# Designing a minibinder against a Clostridium PqqD family protein

An exposed phenylalanine, lying among isoleucines and arginines on a set of β-strands, marks this site on a PqqD family protein from Clostridium. The binder was an 83-residue helical miniprotein. All structures and binding outcomes below were predicted from models, and none was measured.

Target sequence: MNTKVYRRNITFRVRTISKRNILFGESKCFELNQIALMIWNELNGENTFDEIVCKISKEYNIDKDIVSKDAKNFIYEMVGKGVILEGE

Starting binder: SQEEEDLEIVFRIFTLYSAYLENPKVREKIESDFPEFAELFSEELFEAEEGDLSSSEIEGIRKLLEKYEDEGLGKLYEEIASQ

A model of the two together, with the target as the first chain:
């Protein structure tokens, strides 16, 4: 059971260019798909992984297992790169 | 495709912009050696939180990147991107 909470590193910003979501900061640049952007918007330091998944699944009527897989890939990759920060 | 080429230009210029904002050594070098980029990064185009880049703006950025590629900008970008 993952009890950690997740927050955005404040040095990173999102901008939409030519209908693509560009996340940039600390000399790094990434493209976010729609689910990744939804997750990004929920990273306020108050939500656990499971809470983020449940909220997105309910709000957008997306299968929880699909959201969970996408969230796991995105969140863990970005934590490894310092773009998303873990807390207690 | 044109969209993929434009995306590469967007990635490159925003990588440089991010370094410009956050790394004093990069900022000093850009201001000294590539002042057109310092001017570009001060414009509303980059300071705005929203708004698109037009095709002509992307093409202008592409030409500016190409103009300075062999004058040290390419080396600077590779040092930044290799982190």

At the start, binder helix 1 lay across target I17, I22 and F24, while helix 4 and the following loop made backbone hydrogen bonds to target R15. Each mutant was built on the best design so far, called the reference. Substitutions always refer to the binder.

## 1. V10→T

Predicted binding for V10→T was far weaker than for the reference. Binder V10, in helix 1, had rested against target I17 and I22, and the mutant had no reliable docked model. Threonine matches valine in size, so the likely cost was placing a hydroxyl against hydrocarbon.

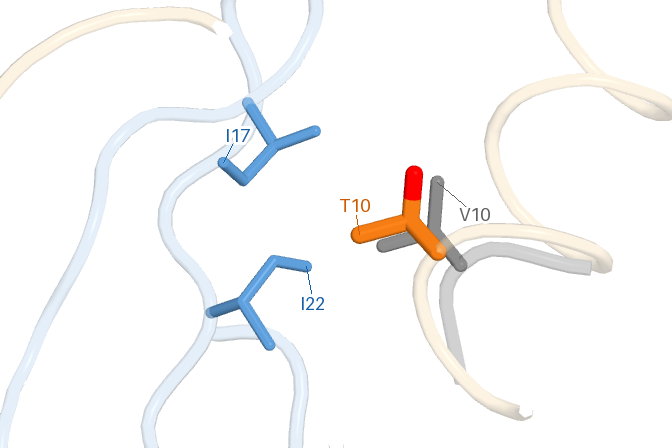
V10→T beside target I17 and I22, with the old side chain gray, the new one orange and target residues blue. The close-ups each come from a single predicted structure, whose polar contacts are dashed; the text counts only contacts that most of the models share.

## 2. F14→Y + S18→N

The computed outcome for F14→Y + S18→N, against the reference, was a large loss. In helix 1, F14 had covered target I17 and F24, while binder S18 had touched target G25 and hydrogen-bonded to the backbone of E26 and S27. The mutant could not be placed confidently. Either an added hydroxyl on a hydrophobic patch or a bulkier amide against the loop could have been responsible.

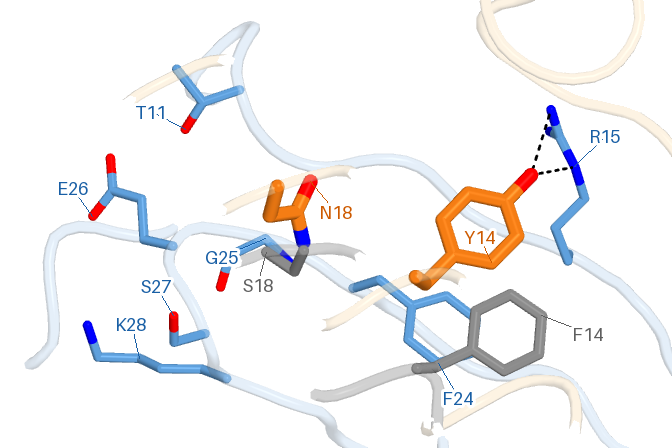
F14→Y + S18→N near target R15, F24, G25, E26 and S27.

## 3. F11→Y + E49→S

F11→Y + E49→S brought a steep decline in modelled binding. Binder F11, in helix 1, had contacted target I22, C29, F30 and E31, whereas loop residue E49 only grazed target R13, V14 and R15. No dependable pose emerged, and the effect of a more polar ring could not be separated from that of the lost charge.

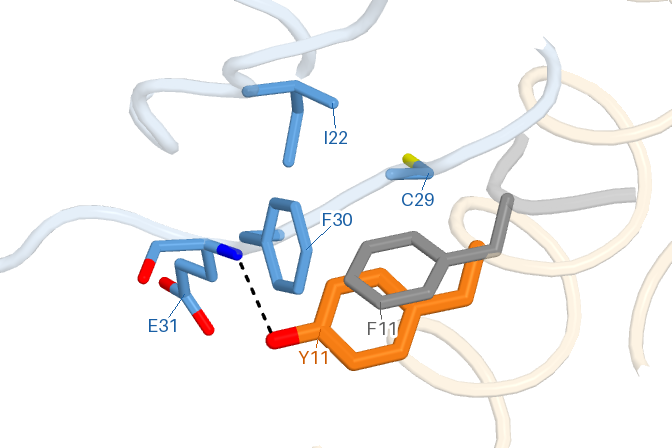
F11→Y with target I22, C29, F30 and E31.

## 4. G51→N

The G51→N mutant was predicted to bind much more weakly than the reference. The backbone of loop residue G51 had hydrogen-bonded to target R15, and the asparagine paired with the backbone of target T16 instead. Binder E49 gained contact with R15 and L53 a hydrogen bond to target S18, but L45 lost its bond to R15 and D52 its packing against target I17. Glycine probably allowed a loop shape better suited to this strand.

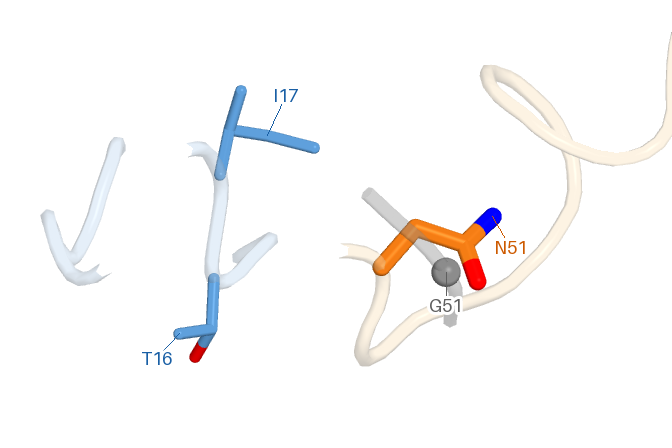
G51→N beside target T16 and I17.

## 5. E50→L

For E50→L, the predicted result was a heavy loss against the reference. Loop residue E50 had only brushed target R15, yet the mutant had no trustworthy pose. So slight a contact explained little, though removing a negative charge near an arginine may have mattered.

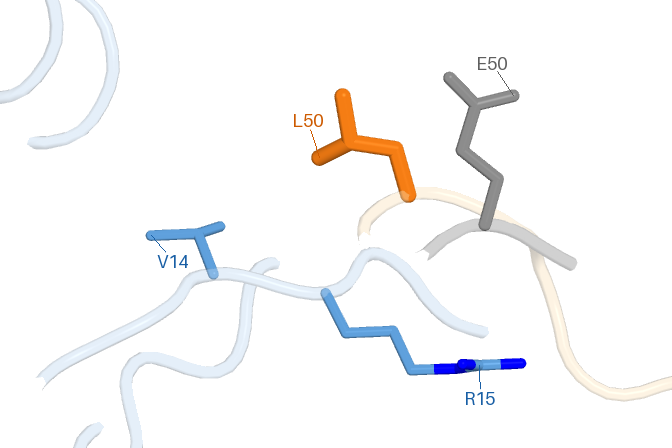
E50→L near target V14 and R15.

## 6. L21→F

With L21→F, modelled binding declined sharply. Binder L21, in helix 1, had made marginal contact with target R13, and the mutant did not dock convincingly. The contacts offered no clear cause.

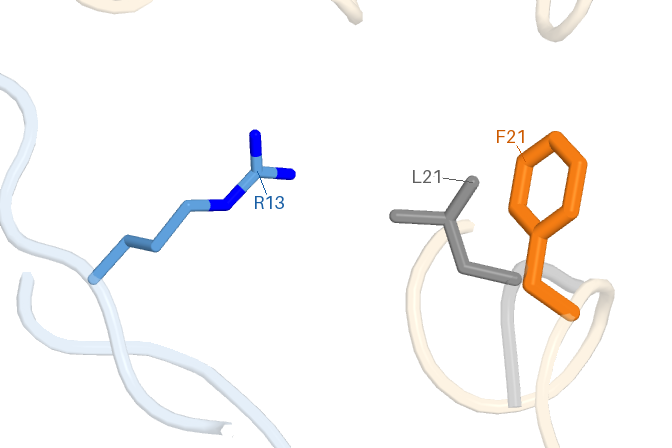
L21→F next to target R13.

## 7. L7→F

Binding for L7→F was predicted to be stronger than for the reference, and the mutant took its place. In helix 1, leucine had reached only target R20, while phenylalanine also met I22 and E31. The broad ring plausibly covered isoleucine and the aliphatic stems of the charged residues more fully. Binder E4 gained a salt bridge to R20 and binder S18 contact with target F24. Binder F11 drew away from I22 and E31, and F14 traded target I17 for R15.

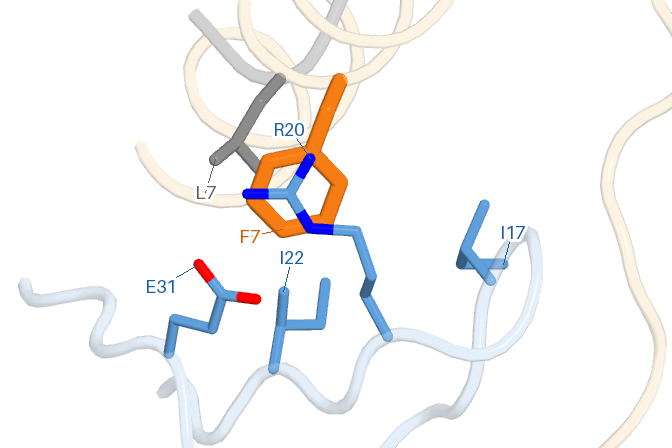
L7→F among target I17, R20, I22 and E31.

## 8. A19→R + D52→H

Relative to the reference, A19→R + D52→H was a large computed loss. Binder A19, in helix 1, had sat against target S27, and loop residue D52 had touched target I17 and hydrogen-bonded to the backbone of target S18. The mutant's placement was uncertain. Crowding by arginine or loss of aspartate's hydrogen bond might each account for this.

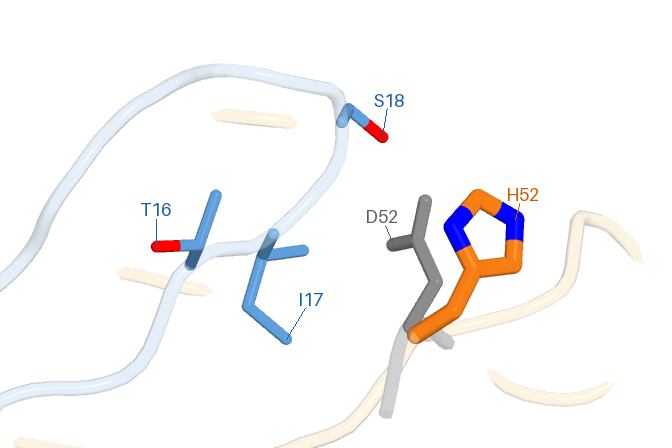
D52→H, laid onto the earlier design's pose, with target T16, I17 and S18.

## 9. L21→F + E22→Y

L21→F + E22→Y left predicted binding about unchanged, and neither substitution was kept. Binder F21 made no lasting target contact, while Y22, also in helix 1, leaned on target E26 as glutamate had. Target I17 gained contact with binder F14 and lost it with D52. Phenylalanine at 21 was tolerated here, unlike in mutant 6, but both the reference and the neighbouring residue differed.

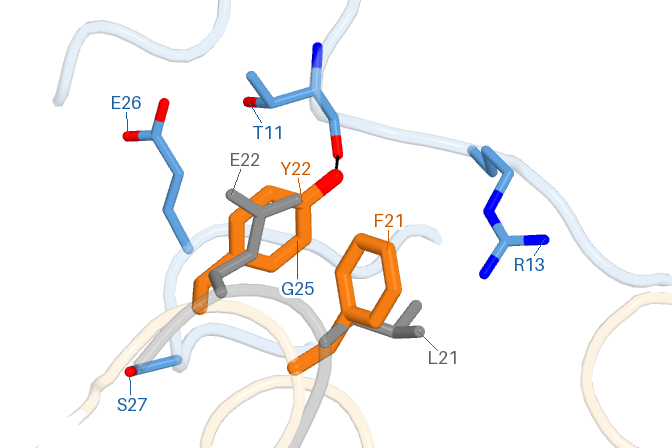
L21→F + E22→Y near target R13, G25, E26 and S27.

## 10. F7→Y

Modelled binding for F7→Y fell far below that of the reference. Tyrosine kept the contacts with target R20, I22 and E31 and added a hydrogen bond to E31, while binder F14 regained target I17. The contacts did not explain the drop, although the new bond may not have repaid the cost of stripping water from the hydroxyl.

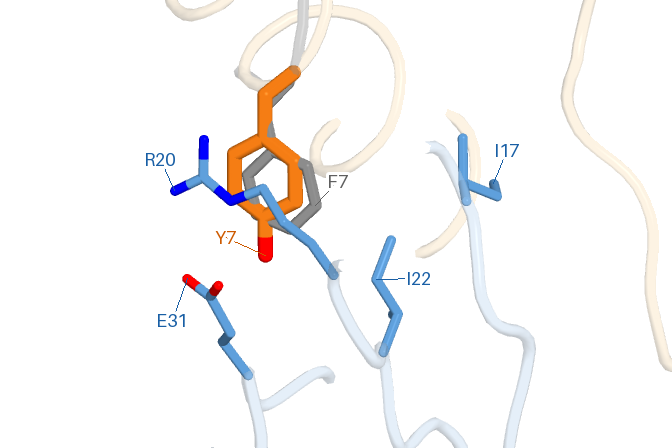
F7→Y among target I17, R20, I22 and E31.

## 11. E49→M

The predicted outcome for E49→M was a severe loss relative to the reference. Binder E49 had lightly touched target V14 and R15, and the mutant yielded no credible pose. As in mutant 3, an acid had been removed beside an arginine-bearing strand, suggesting that its charge mattered.

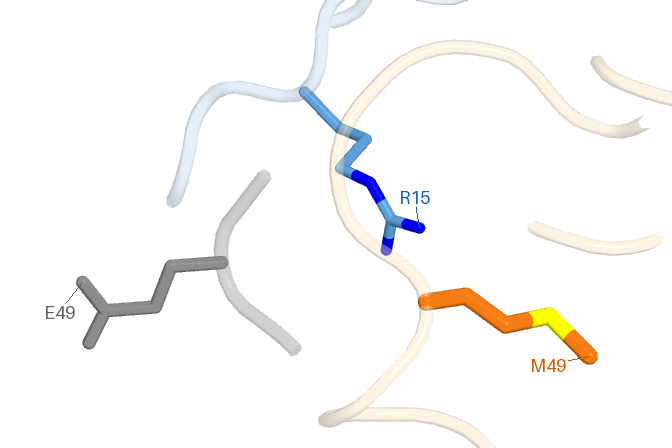
E49→M, laid onto the earlier design's pose, beside target R15.

## 12. L21→E + E57→D

L21→E + E57→D improved predicted binding, and both were carried into the new reference. Where leucine had grazed target R13, glutamate formed a salt bridge. Position 57, in helix 5, had no stable target contact before or after. Binder S18 and E22 gained hydrogen bonds to the backbone of target E26, and F14 regained target I17, though binder S18 lost contact with target F24 and its bond to K28. The salt bridge was the likelier cause, but neither substitution was tested alone.

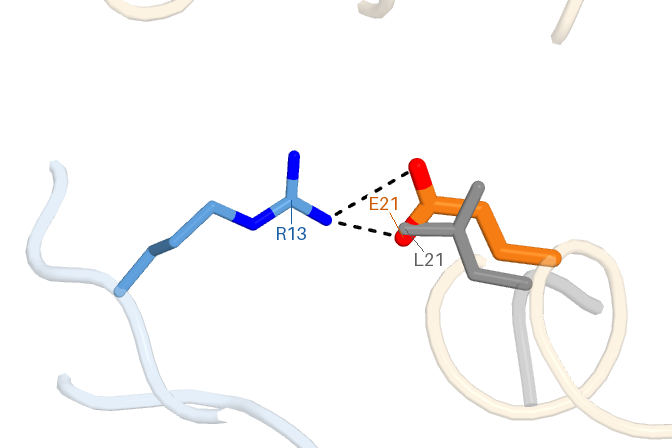
L21→E next to target R13.

## 13. F7→S

The F7→S mutant was expected to bind far less well than the reference. Serine touched and hydrogen-bonded to target R20 but no longer reached I22 or E31. A small polar group apparently could not replace the ring's coverage.

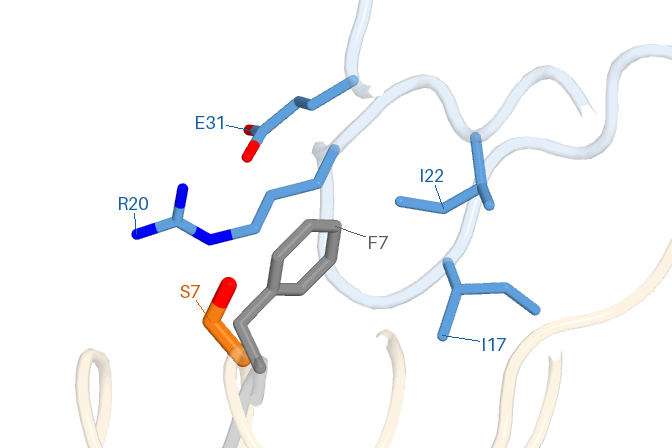
F7→S with target I17, R20, I22 and E31.

## 14. E50→V

Set against the reference, E50→V was a major predicted loss. Glutamate had again only skimmed target R15, and the mutant could not be docked reliably. Branched hydrophobic residues had now fared poorly here twice, perhaps because the loop needed charge or solvent exposure at this point.

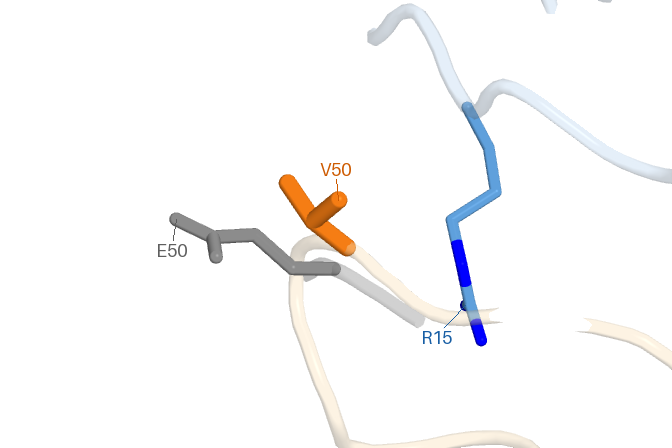
E50→V, laid onto the earlier design's pose, beside target R15.

## 15. F11→I

F11→I gave an improvement in computed binding and became the reference. Phenylalanine had contacted target I22, C29, F30 and E31, whereas isoleucine touched only C29, which binder F14 now reached too. Less contact did not obviously explain a gain, but the smaller side chain may have let the rings at binder positions 7 and 14 settle better.

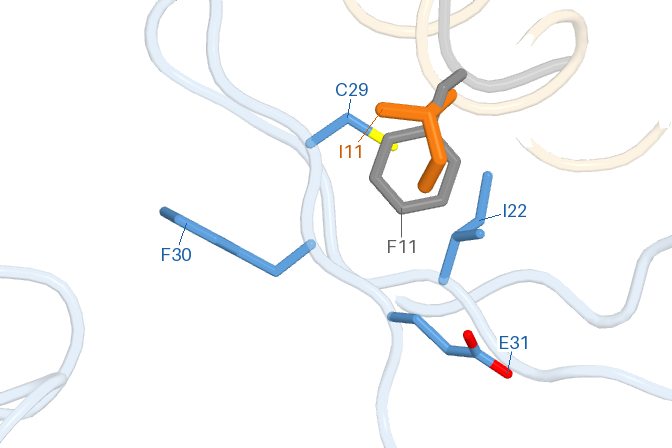
F11→I with target I22, C29, F30 and E31.

## 16. F7→N

Predicted binding for F7→N was much lower than for the reference. Like serine, asparagine touched and hydrogen-bonded to target R20 while giving up I22 and E31. Binder E4 also lost its salt bridge to R20. New contacts from binder V10 to I22 and from the F46 backbone to target R15 evidently did not compensate.

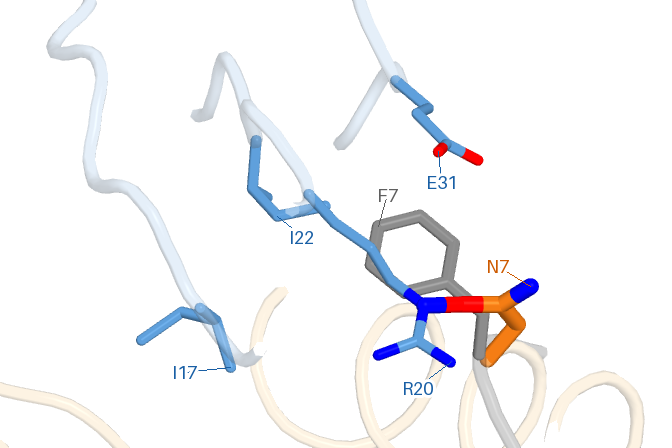
F7→N with target I17, R20, I22 and E31.

## 17. A19→M + E21→P

The modelled outcome for A19→M + E21→P was a large loss against the reference. Methionine kept alanine's contact with target S27, but proline gave up the salt bridge to target R13. Binder S18 gained target F24 while losing its packing on S27 and its bond to E26, and binder F14 left target C29. Proline may also have distorted helix 1, though its share of the loss was not isolated.

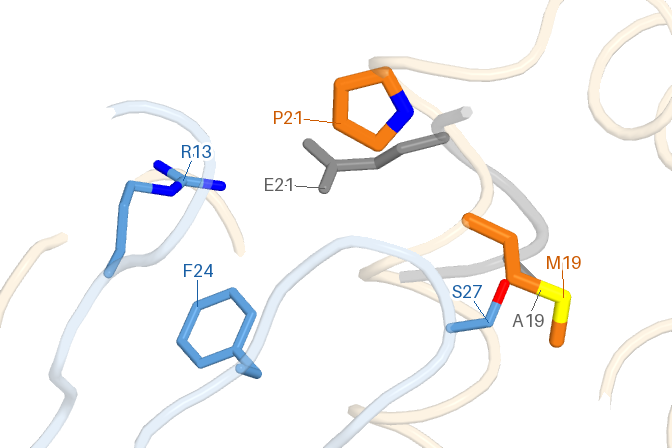
A19→M + E21→P near target R13, F24 and S27.

## What the predictions favor

The best design was mutant 15, which carried L7→F + F11→I + L21→E + E57→D. Its interface was confidently modelled, and its predicted binding was far stronger than that of the starting design.

Final binder: SQEEEDFEIVIRIFTLYSAYEENPKVREKIESDFPEFAELFSEELFEAEEGDLSSSDIEGIRKLLEKYEDEGLGKLYEEIASQ

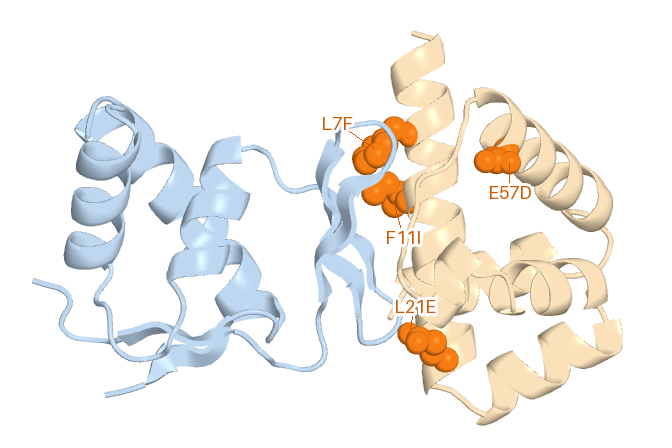
The final complex, with the target pale blue, the binder pale orange and side chains that differ from the start as orange spheres.

The predictions favored a nonpolar helix face over target I17, I22, F24 and C29. On the binder, that meant phenylalanine at 7, valine at 10, the compact isoleucine at 11 and phenylalanine at 14, with Y17 against target F24.

Around this core, the preferred design paired acids with arginines: binder E4 with target R20, and binder E21 and E49 with target R13. Binder S18 and E22 hydrogen-bonded to the backbone of the target's E26–S27 loop. The backbones of binder L45 and G51 held target R15, while D52 and L53 lay against target I17.

The predictions argued against polar residues at binder positions 7 and 10, even when those at 7 added a hydrogen bond, against hydrophobic replacements for E49 or E50, and against asparagine in place of G51. Tyrosine at 11 or 14, larger residues at 18 or 19, proline at 21 and histidine at 52 also warranted caution, though each was tried only alongside another substitution.